# A nanobody against a ParA domain protein

The target is a ParA domain protein, from a family of ATPases best known for positioning DNA in dividing prokaryotic cells. The site spans several helices and neighbouring loops, where exposed hydrophobic side chains lie among polar and charged ones.

Target sequence: MKSFAISQQKGGVGKTTNTINIAGALAHRGHQVLAIDADPQGYLTNTLGFREAYQSDPPSLYDAIKTPHDHDAADLVVAHAEFDVLPANIDMFQLEQDLIASGRRPRQRFGDVLDQLQDYDYVLIDAPPSLGPINDNVLLAAEDIIIPVEADDSSVLAIEHLLNQIESLERGYDVDIRERAILISNVNYPLDNEQADAIAWFEDTFDGRAPVFEVRNRAAIKRSLGAGGSIFGEDAEETDMTTVYDDVAATLEEVEG

Starting nanobody: QWQLVESGGGLVQAGGSLRLSCTASGRSISNDNSGWYRQTAGNEREWVAFIFVNGDIAYADSVKGRFTISRDNAKNTVYLQMNSLKPEDTAVYYCARFVIDEDLGRYITYWGQGTPVTVSS

Structure prediction before any mutation:
Amino acid sequence: MKSFAISQQKGGVGKTTNTINIAGALAHRGHQVLAIDADPQGYLTNTLGFREAYQSDPPSLYDAIKTPHDHDAADLVVAHAEFDVLPANIDMFQLEQDLIASGRRPRQRFGDVLDQLQDYDYVLIDAPPSLGPINDNVLLAAEDIIIPVEADDSSVLAIEHLLNQIESLERGYDVDIRERAILISNVNYPLDNEQADAIAWFEDTFDGRAPVFEVRNRAAIKRSLGAGGSIFGEDAEETDMTTVYDDVAATLEEVEG
Amino acid sequence: QWQLVESGGGLVQAGGSLRLSCTASGRSISNDNSGWYRQTAGNEREWVAFIFVNGDIAYADSVKGRFTISRDNAKNTVYLQMNSLKPEDTAVYYCARFVIDEDLGRYITYWGQGTPVTVSS
């Protein structure tokens, strides 16, 4: 089983869109795929049509992270037409404070959750747009990351903060956390100077470390999300971005681990 | 610094109504997820009602149809209208804001000090 965190500090960089479409690409290639919504706002969960699970009474993913030995996370999984989903829950807004207050292994709970979910070829974890304890749990559990960005100066700054946090976790926990892909979202041609400079910066910084992909702005992507699925879904409109996400999936298949 | 101030709690007979208010000083609520929680002695806080940045609303099953959350962005105030109150609704009620702190890069929860609600049988 290969696990990937989709993680970035900045909101609005296509984190959830990329999670859904990468999961769709891997499922379309014939893999057993689980998408986990670790974001308290539950955008992945609600987009895929699981609002009832997001608002449900215990147990939920909140309980499974908070006390992983008291719950079977496999019981919380729901089936989507393309891949399985482990939904977020509204209780997860309290989870960061609860993890800080717990006193015991506050960043190592999500690993115990993943140990219960070994029936998948791929697990994709949609991390919160923050660098707090939930994101730390996701990074330490997955150890392989996909970094969504936009082609702008704020994304350059946000990725520097993420890389500093990764380095801190690697030293503190004696682990190796590896960048596996950089996805630059909402790219529109012709490029302006800010986009061109940011893209050049990402390509130079990750040269020899991780491939950089460009996801162009396409109405078909927004409409597939509005229909509750990926661009690989049976009823999805055709888009040239299926080739980009298929190439991302092929890159993830080559990860040894 | 900004603060959350709850008001409107007190003693009420079963079947009665109360309206709780939560006013934020020094911060607009229009960009925050806001919620009401309650806590009885010896138990963890439980969520009651949420209103999200986008205007979506969620209720706990125990209060659906009886409680209504709303907000007034001009007054920086979130309300909880509690109707058909039961003795089981007796608790300390807390308002909360869930904020992404861009300087720290994480979710931060801000709590009010709480307002006691007692529903007598």
């Amino acid at each position: 089983m290969k696990s990937f965190a989709i993680s970035q500090q900045k909101g609005g960089v296509g984190k959830t869109t990329n999670t859904i479409n990468i999961a769709g690409a891997l499922a379309h290639r014939g893999h057993q795929v689980l998408a986990i919504d670790a974001d308290p706002q539950g955008y992945l969960t609600n987009t895929l049509g699981f609002r009832e699970a997001y608002q449900s009474d215990p147990p939920s993913l909140y309980d499974a992270i908070k006390t992983p030995h008291d719950h079977d996370a496999a019981d919380l999984v729901v089936a989507h037409a393309e891949f399985d989903v482990l939904p977020a829950n509204i209780d997860m807004f309290q989870l960061e404070q609860d993890l800080i207050a717990s006193g015991r292994r506050p960043r190592q709970r999500f690993g115990d959750v993943l140990d219960q979910l070994q029936d998948y070829d791929y697990v994709l974890i949609d991390a919160p747009p923050s660098l707090g304890p939930i994101n730390d749990n996701v990074l330490l559990a997955a150890e392989d990351i996909i970094i969504p960005v936009e082609a702008d100066d704020s994304s350059v700054l946000a990725i520097e903060h993420l890389l500093n946090q990764i380095e801190s976790l690697e030293r503190g926990y004696d682990v190796d956390i590896r960048e596996r892909a950089i996805l630059i979202s909402n790219v529109n041609y012709p490029l302006d100077n800010e986009q061109a400079d940011a893209i050049a910066w990402f390509e130079d910084t990750f040269d020899g470390r991780a491939p950089v992909f460009e996801v162009r702005n396409r109405a078909a992507i927004k409409r597939s999300l509005g229909a509750g699925g990926s661009i690989f879904g049976e009823d999805a409109e055709e888009t040239d971005m299926t080739t980009v996400y298929d190439d991302v999936a092929a890159t993830l298949e080559e990860v040894e681990g | 610094q900004w603060q959350l101030v709850e008001s409107g709690g007190g003693l009420v007979q079963a079947g009665g109504s109360l309206r709780l208010s939560c006013t934020a000083s020094g911060r607009s609520i229009s960009n925050d997820n806001s919620g009401w929680y309650r806590q009885t002695a010896g138990n963890e806080r439980e969520w009651v009602a949420f209103i999200f940045v986008n205007g979506d609303i969620a209720y706990a099953d125990s209060v659906k149809g009886r409680f209504t959350i709303s907000r007034d962005n001009a007054k920086n105030t979130v309300y909880l209208q509690m109707n058909s109150l039961k003795p089981e609704d007796t608790a300390v009620y807390y308002c909360a804001r869930f904020v992404i702190d861009e300087d720290l890069g994480r979710y931060i929860t801000y709590w009010g000090q709480g307002t006691p609600v007692t529903v007598s049988s």

Structures and binding changes alike come from computational prediction, not laboratory measurement. Numbering is sequential along each chain and follows no antibody scheme.

## The hydrophobic patch and adjacent loops

The first step is p.Phe50Ser in CDR2, where the starting phenylalanine rests against target Ile90 and Phe93. Predicted binding is weaker, and the starting design remains the running best. The variant cannot be placed reliably, but serine is probably too small and polar to cover this hydrophobic patch.

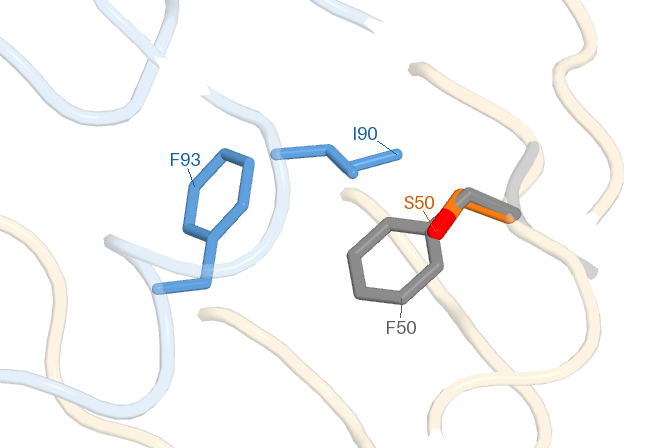
The p.Phe50Ser variant overlaid on the earlier pose, with the old side chain gray, the new one orange, and target Ile90 and Phe93 blue. Only one of the repeated predictions is pictured each time, with dashes for its possible hydrogen bonds; the text follows the consensus of the predictions, so the two can differ.

In CDR3, p.Tyr107Phe takes the hydroxyl off a tyrosine that hydrogen bonds to target Asp39 and lies against Pro40, Pro128 and Pro129. The substitution is expected to reduce affinity. No dependable pose emerges; the hydroxyl may help an aromatic ring settle in this partly polar spot.

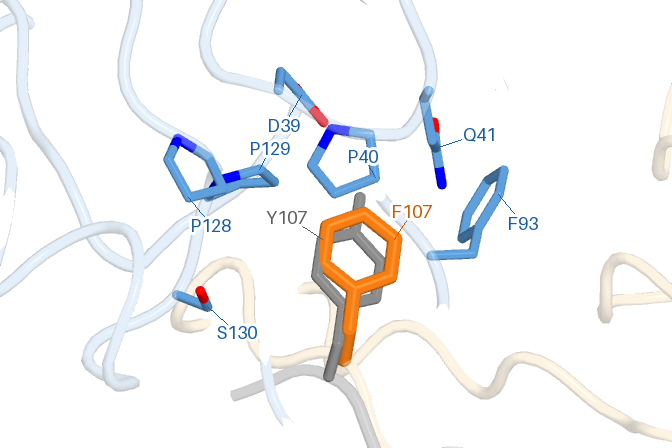
An overlay of p.Tyr107Phe near target Asp39, Pro40, Pro128 and Pro129.

Next, p.Asn33Phe enlarges a CDR1 residue that only grazes target Gln41 and Phe93. Computed binding goes down. The new ring's contacts are uncertain, though there may simply be too little room for it.

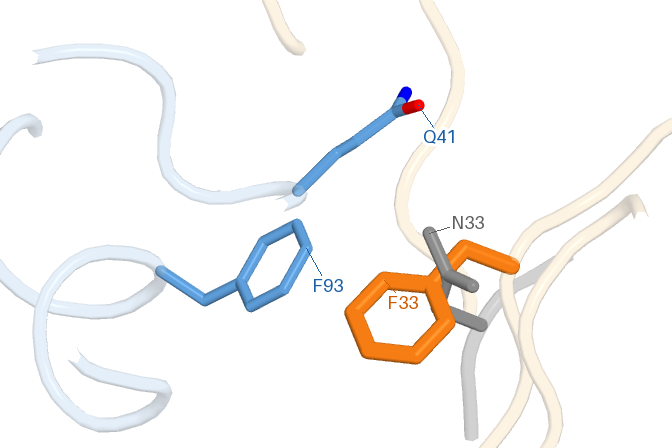
The p.Asn33Phe substitution beside target Gln41 and Phe93.

The pair p.Asp56Pro/p.Ile100Met alters marginal contacts, those of CDR2 Asp56 with target Arg51 and of CDR3 Ile100 with target Gln41 and Pro129. Predicted binding is reduced. Proline could strain the CDR2 backbone, but without a trustworthy pose or separate variants, neither substitution can be blamed.

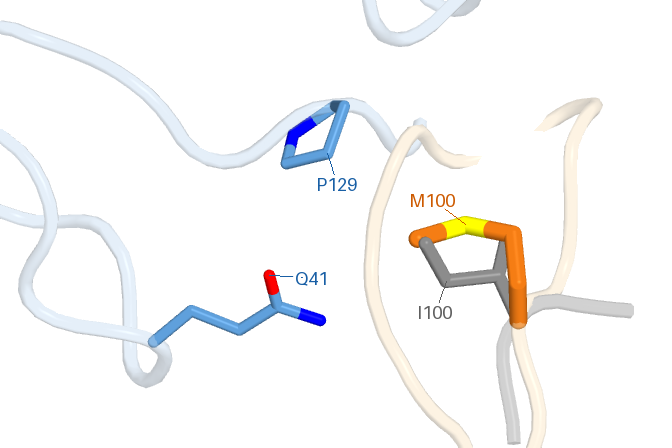
An overlay of p.Ile100Met near target Gln41 and Pro129.

## The polar rim around target Gln41

The step p.Val53Asp changes a CDR2 valine that has no consistent contact with the target. Predicted binding is improved, and this variant becomes the running best. Asp53 hydrogen bonds to target Gln41, which suggests that a polar group can use a part of the rim that valine cannot.

Other contacts shift too. Binder Tyr107 now meets target Phe93 and gives up its bond to target Asp39, so that bond is evidently dispensable here. The salt bridge from binder Glu44 to target Lys66 disappears, as does the close approach of like charges between binder Asp61 and target Asp57.

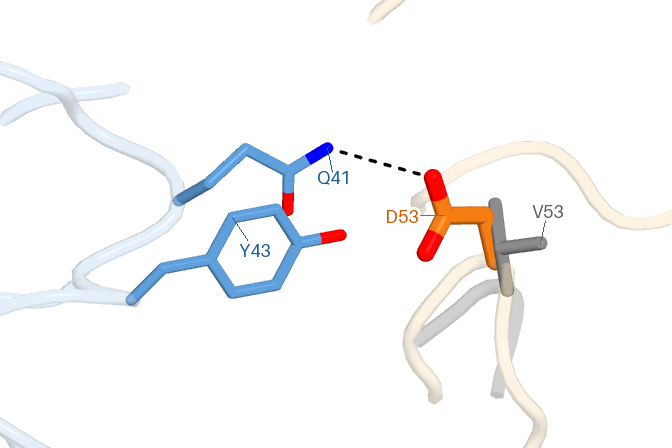
The p.Val53Asp substitution with target Gln41 and Tyr43.

With Asp53 carried forward, p.Asn33Ser/p.Asp56Glu replaces an asparagine now resting on target Phe93 and an aspartate just within reach of target Arg51. Together they are expected to hurt binding. Yet Ser33 still touches target Phe93 and adds a hydrogen bond to Gln41, while binder Glu56 forms a salt bridge with target Arg51. These attractive-looking contacts do not explain the result.

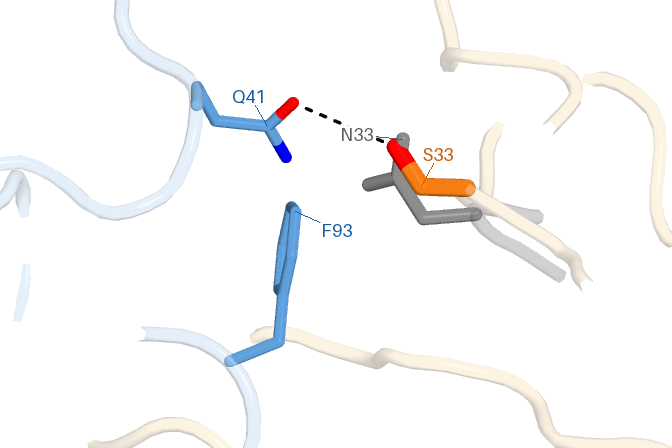
The p.Asn33Ser substitution next to target Gln41 and Phe93.

## CDR3 and the surroundings of target Phe93

In p.Tyr59Leu/p.Tyr107Phe, the CDR2 tyrosine being replaced only brushes target Gln55, whereas the CDR3 one lies against target Pro40, Phe93 and Glu96. Computed binding falls sharply, and the p.Val53Asp design stays the running best. The variant has no reliable pose. Since p.Tyr107Phe is also unfavorable alone in the starting design, it may contribute, but the share of Leu59 is unknown.

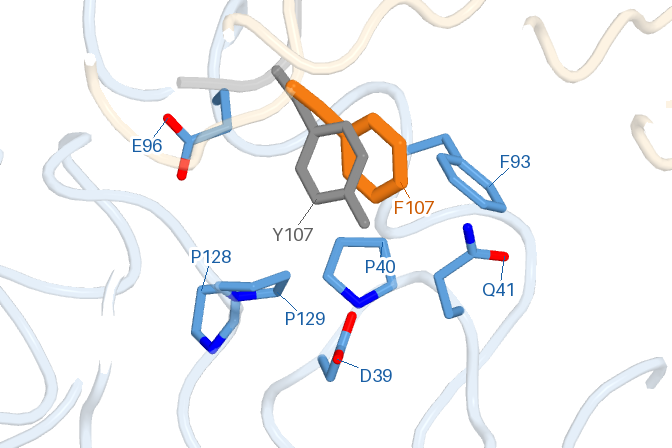
An overlay of p.Tyr107Phe among target Pro40, Phe93, Glu96 and Pro129.

One residue back along CDR3, p.Arg106Tyr replaces an arginine in light contact with target Glu96, Ser130 and Gly132. Predicted binding is much weaker. The tyrosine's position is unresolved; a flexible, positive side chain plausibly suits the neighbourhood of the target's acidic Glu96 better than a rigid ring does.

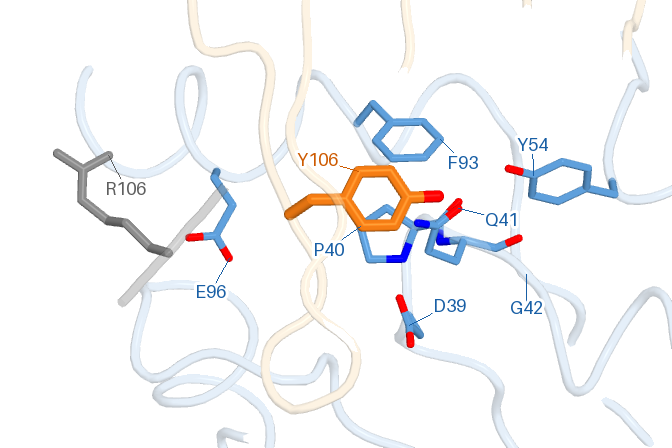
An overlay of p.Arg106Tyr near target Pro40, Gln41, Phe93 and Glu96.

The substitution p.Gly105Thr adds a side chain where the CDR3 backbone hydrogen bonds to the backbone of target Leu131. It is expected to reduce affinity greatly. No convincing complex is modelled, but a branched side chain could block this close approach or disfavor a loop shape that glycine permits.

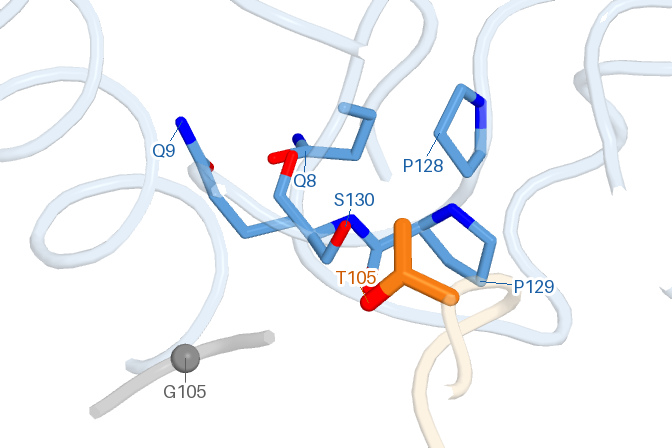
An overlay of p.Gly105Thr beside target Gln9, Pro128, Pro129 and Ser130.

Toward the end of CDR3, p.Thr109Glu changes a threonine that skims target Phe93 and Gln97. Computed binding drops steeply. The new contacts cannot be read with confidence, although a longer, negative side chain might be repelled by target Glu96 or be costly to bury.

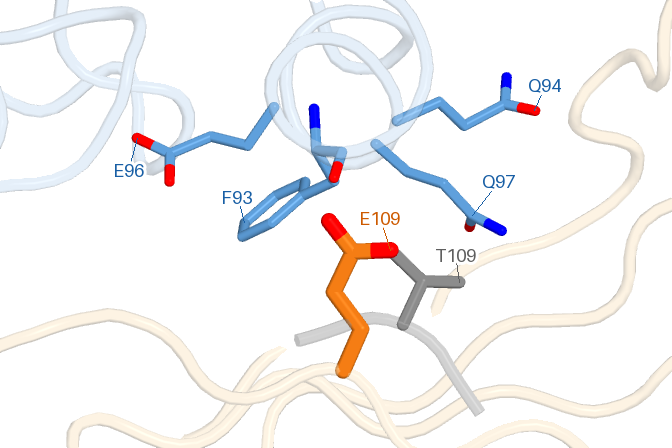
The p.Thr109Glu substitution with target Phe93, Gln94, Glu96 and Gln97.

Back in CDR1, p.Asn33Asp puts a charge on the residue lying against target Phe93. Predicted binding is greatly reduced, and the pose is uncertain. Because the shape hardly changes, the likely cost is a carboxylate beside an aromatic ring, or the loss of the amide's hydrogen bond donor. Taken with the phenylalanine and serine variants, this suggests that a modest, neutral amide suits the position.

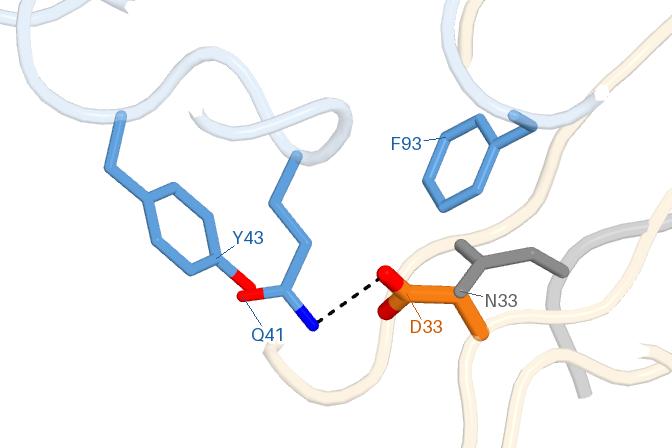
The p.Asn33Asp substitution near target Gln41, Tyr43 and Phe93.

## CDR2 and the helical face

The step p.Ala58Phe/p.Tyr107Met changes a CDR2 alanine touching target Gln55, along with the CDR3 tyrosine on target Pro40, Phe93 and Glu96. The pair is expected to enhance affinity, and both substitutions join Asp53 in the running best.

Phe58 spreads across target Asn46, Arg51, Tyr54, Gln55 and Ile90, while binder Met107 keeps the contact with target Phe93. The ring probably fills a surface that alanine leaves open, but neither substitution is tested alone, so the credit belongs to the pair. Elsewhere, binder Phe52 trades target Ile90 for Gln41, and binder Ile100 settles on target Pro129. Binder Asn33 leaves target Phe93, and binder Asp61 again approaches target Asp57.

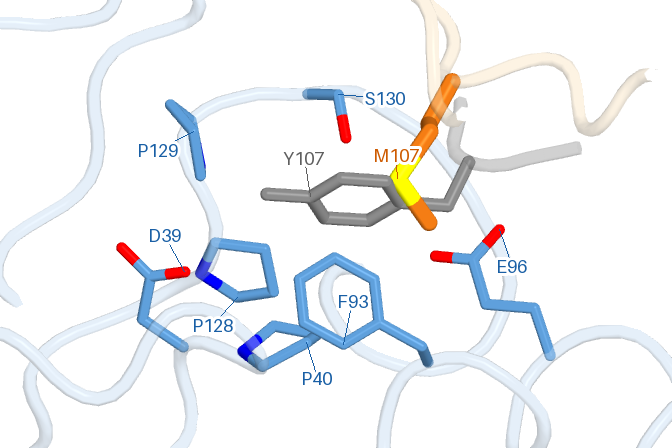
The p.Tyr107Met substitution among target Pro40, Phe93, Glu96 and Pro129.

Also in CDR2, p.Phe52Leu removes a ring that contacts target Gln41, Tyr54 and Phe93. Computed binding goes up, so Leu52 is carried into the running best. The leucine itself retains only target Phe93, but binder Asn33 now lies against target Gln41 and Phe93, and binder Asn54 reaches target Tyr43. A smaller hydrophobic side chain seems to let its neighbours sit closer.

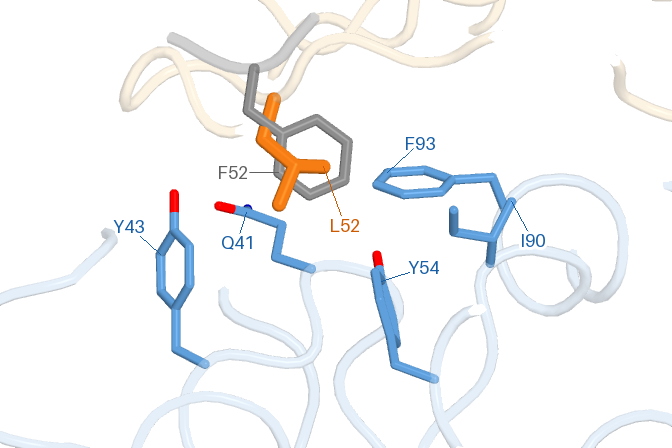
The p.Phe52Leu substitution with target Gln41, Tyr43, Tyr54, Ile90 and Phe93.

## Contacts around target Leu131 and Phe93

On this background, p.Arg106Tyr replaces an arginine that now leans on target Leu131. The substitution is expected to hurt binding badly. Again no reliable pose results, and the repetition suggests a local preference for arginine's charge or flexibility that survives changes elsewhere.

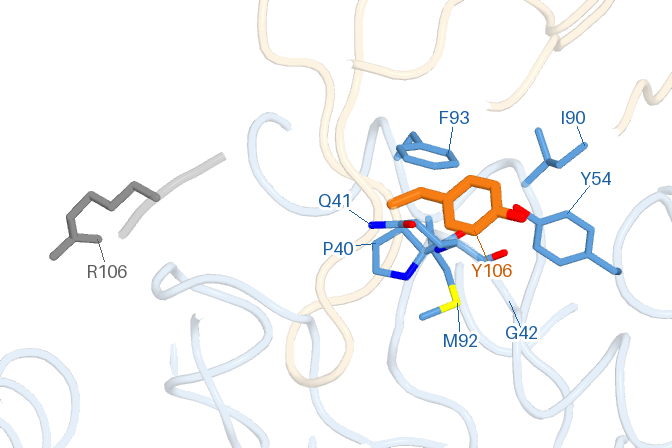
An overlay of p.Arg106Tyr near target Pro40, Gln41, Tyr54, Met92 and Phe93.

With p.Leu52Thr, the CDR2 leucine against target Phe93 becomes shorter and more polar. Predicted binding is far weaker, and leucine stays. Thr52 makes no lasting contact with the target, so the position apparently needs enough nonpolar length to reach target Phe93, without the bulk of a ring.

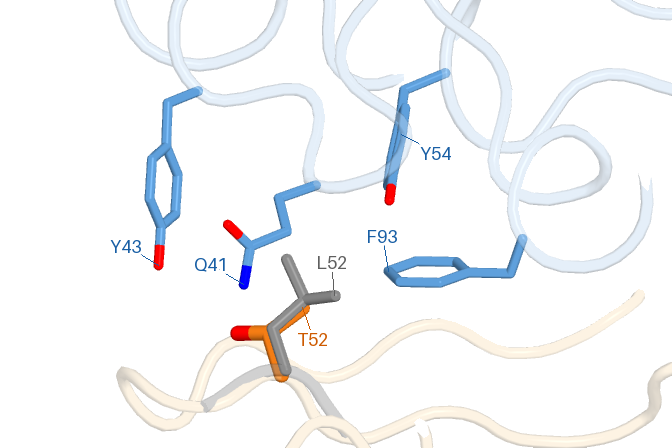
The p.Leu52Thr substitution beside target Gln41, Tyr43, Tyr54 and Phe93.

The pair p.Tyr59Trp/p.Arg106Tyr changes the CDR2 tyrosine at the edge of target Gln55 and the CDR3 arginine on target Leu131. Computed binding goes down by a wide margin. The nanobody shifts, and neither new ring engages the target consistently. Binder Phe58 loses target Arg51, and framework Trp111 loses its hydrogen bond to target Gln97. Given its earlier behaviour, Tyr106 could account for the loss, leaving the effect of Trp59 unknown.

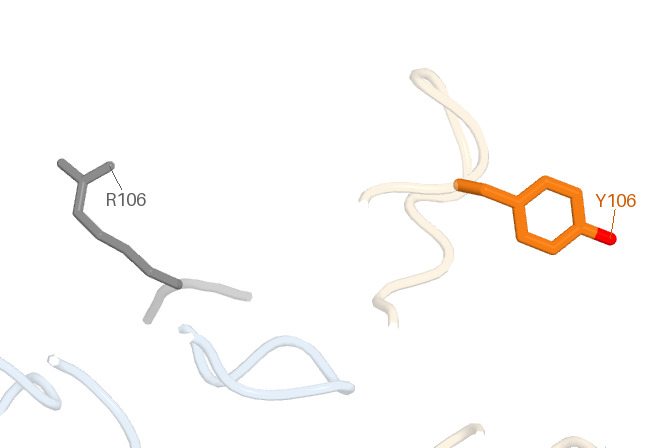
The p.Arg106Tyr substitution, with the earlier binder overlaid on the new pose and no target residue near enough to draw.

## The interface as a whole

The best design overall is p.Phe52Leu/p.Val53Asp/p.Ala58Phe/p.Tyr107Met. Its predicted binding is much stronger than that of the starting nanobody, and its interface is modelled with confidence.

Final sequence: QWQLVESGGGLVQAGGSLRLSCTASGRSISNDNSGWYRQTAGNEREWVAFILDNGDIFYADSVKGRFTISRDNAKNTVYLQMNSLKPEDTAVYYCARFVIDEDLGRMITYWGQGTPVTVSS

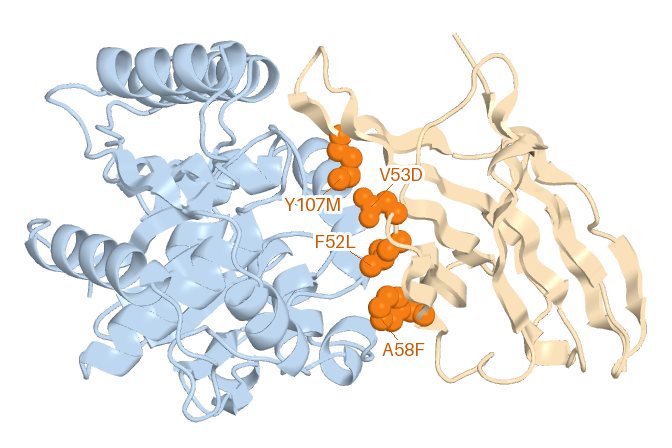
The whole final complex, with the target pale blue, the binder pale orange and the side chains that differ from the start as orange spheres.

The predictions favor a binder that covers target Ile90 and Phe93 with hydrophobic side chains, here Trp47, Phe50, Leu52, Phe58 and Phe98. Size matters at each position: phenylalanine is preferred to serine at 50, and leucine to both phenylalanine and threonine at 52. An aromatic ring at 58 is favored in combination with methionine at 107.

Around that core, they favor a neutral asparagine at binder position 33 and aspartate at 53, whose hydrogen bond partner in the final model is target Tyr43. In CDR3 they favor keeping Gly105 for its backbone bond to target Leu131, with binder Arg106 alongside and a small, uncharged Thr109 against target Gln97. The framework adds contacts that no substitution probes: binder Tyr37 with target Gln94, binder Trp111 with target Gln97, and a restored salt bridge from binder Glu44 to target Lys66.

The changes to avoid, by these predictions, are small polar residues at binder positions 50 and 52, negative charge at 33 and 109, phenylalanine at 33 or 107, threonine at 105 and tyrosine at 106.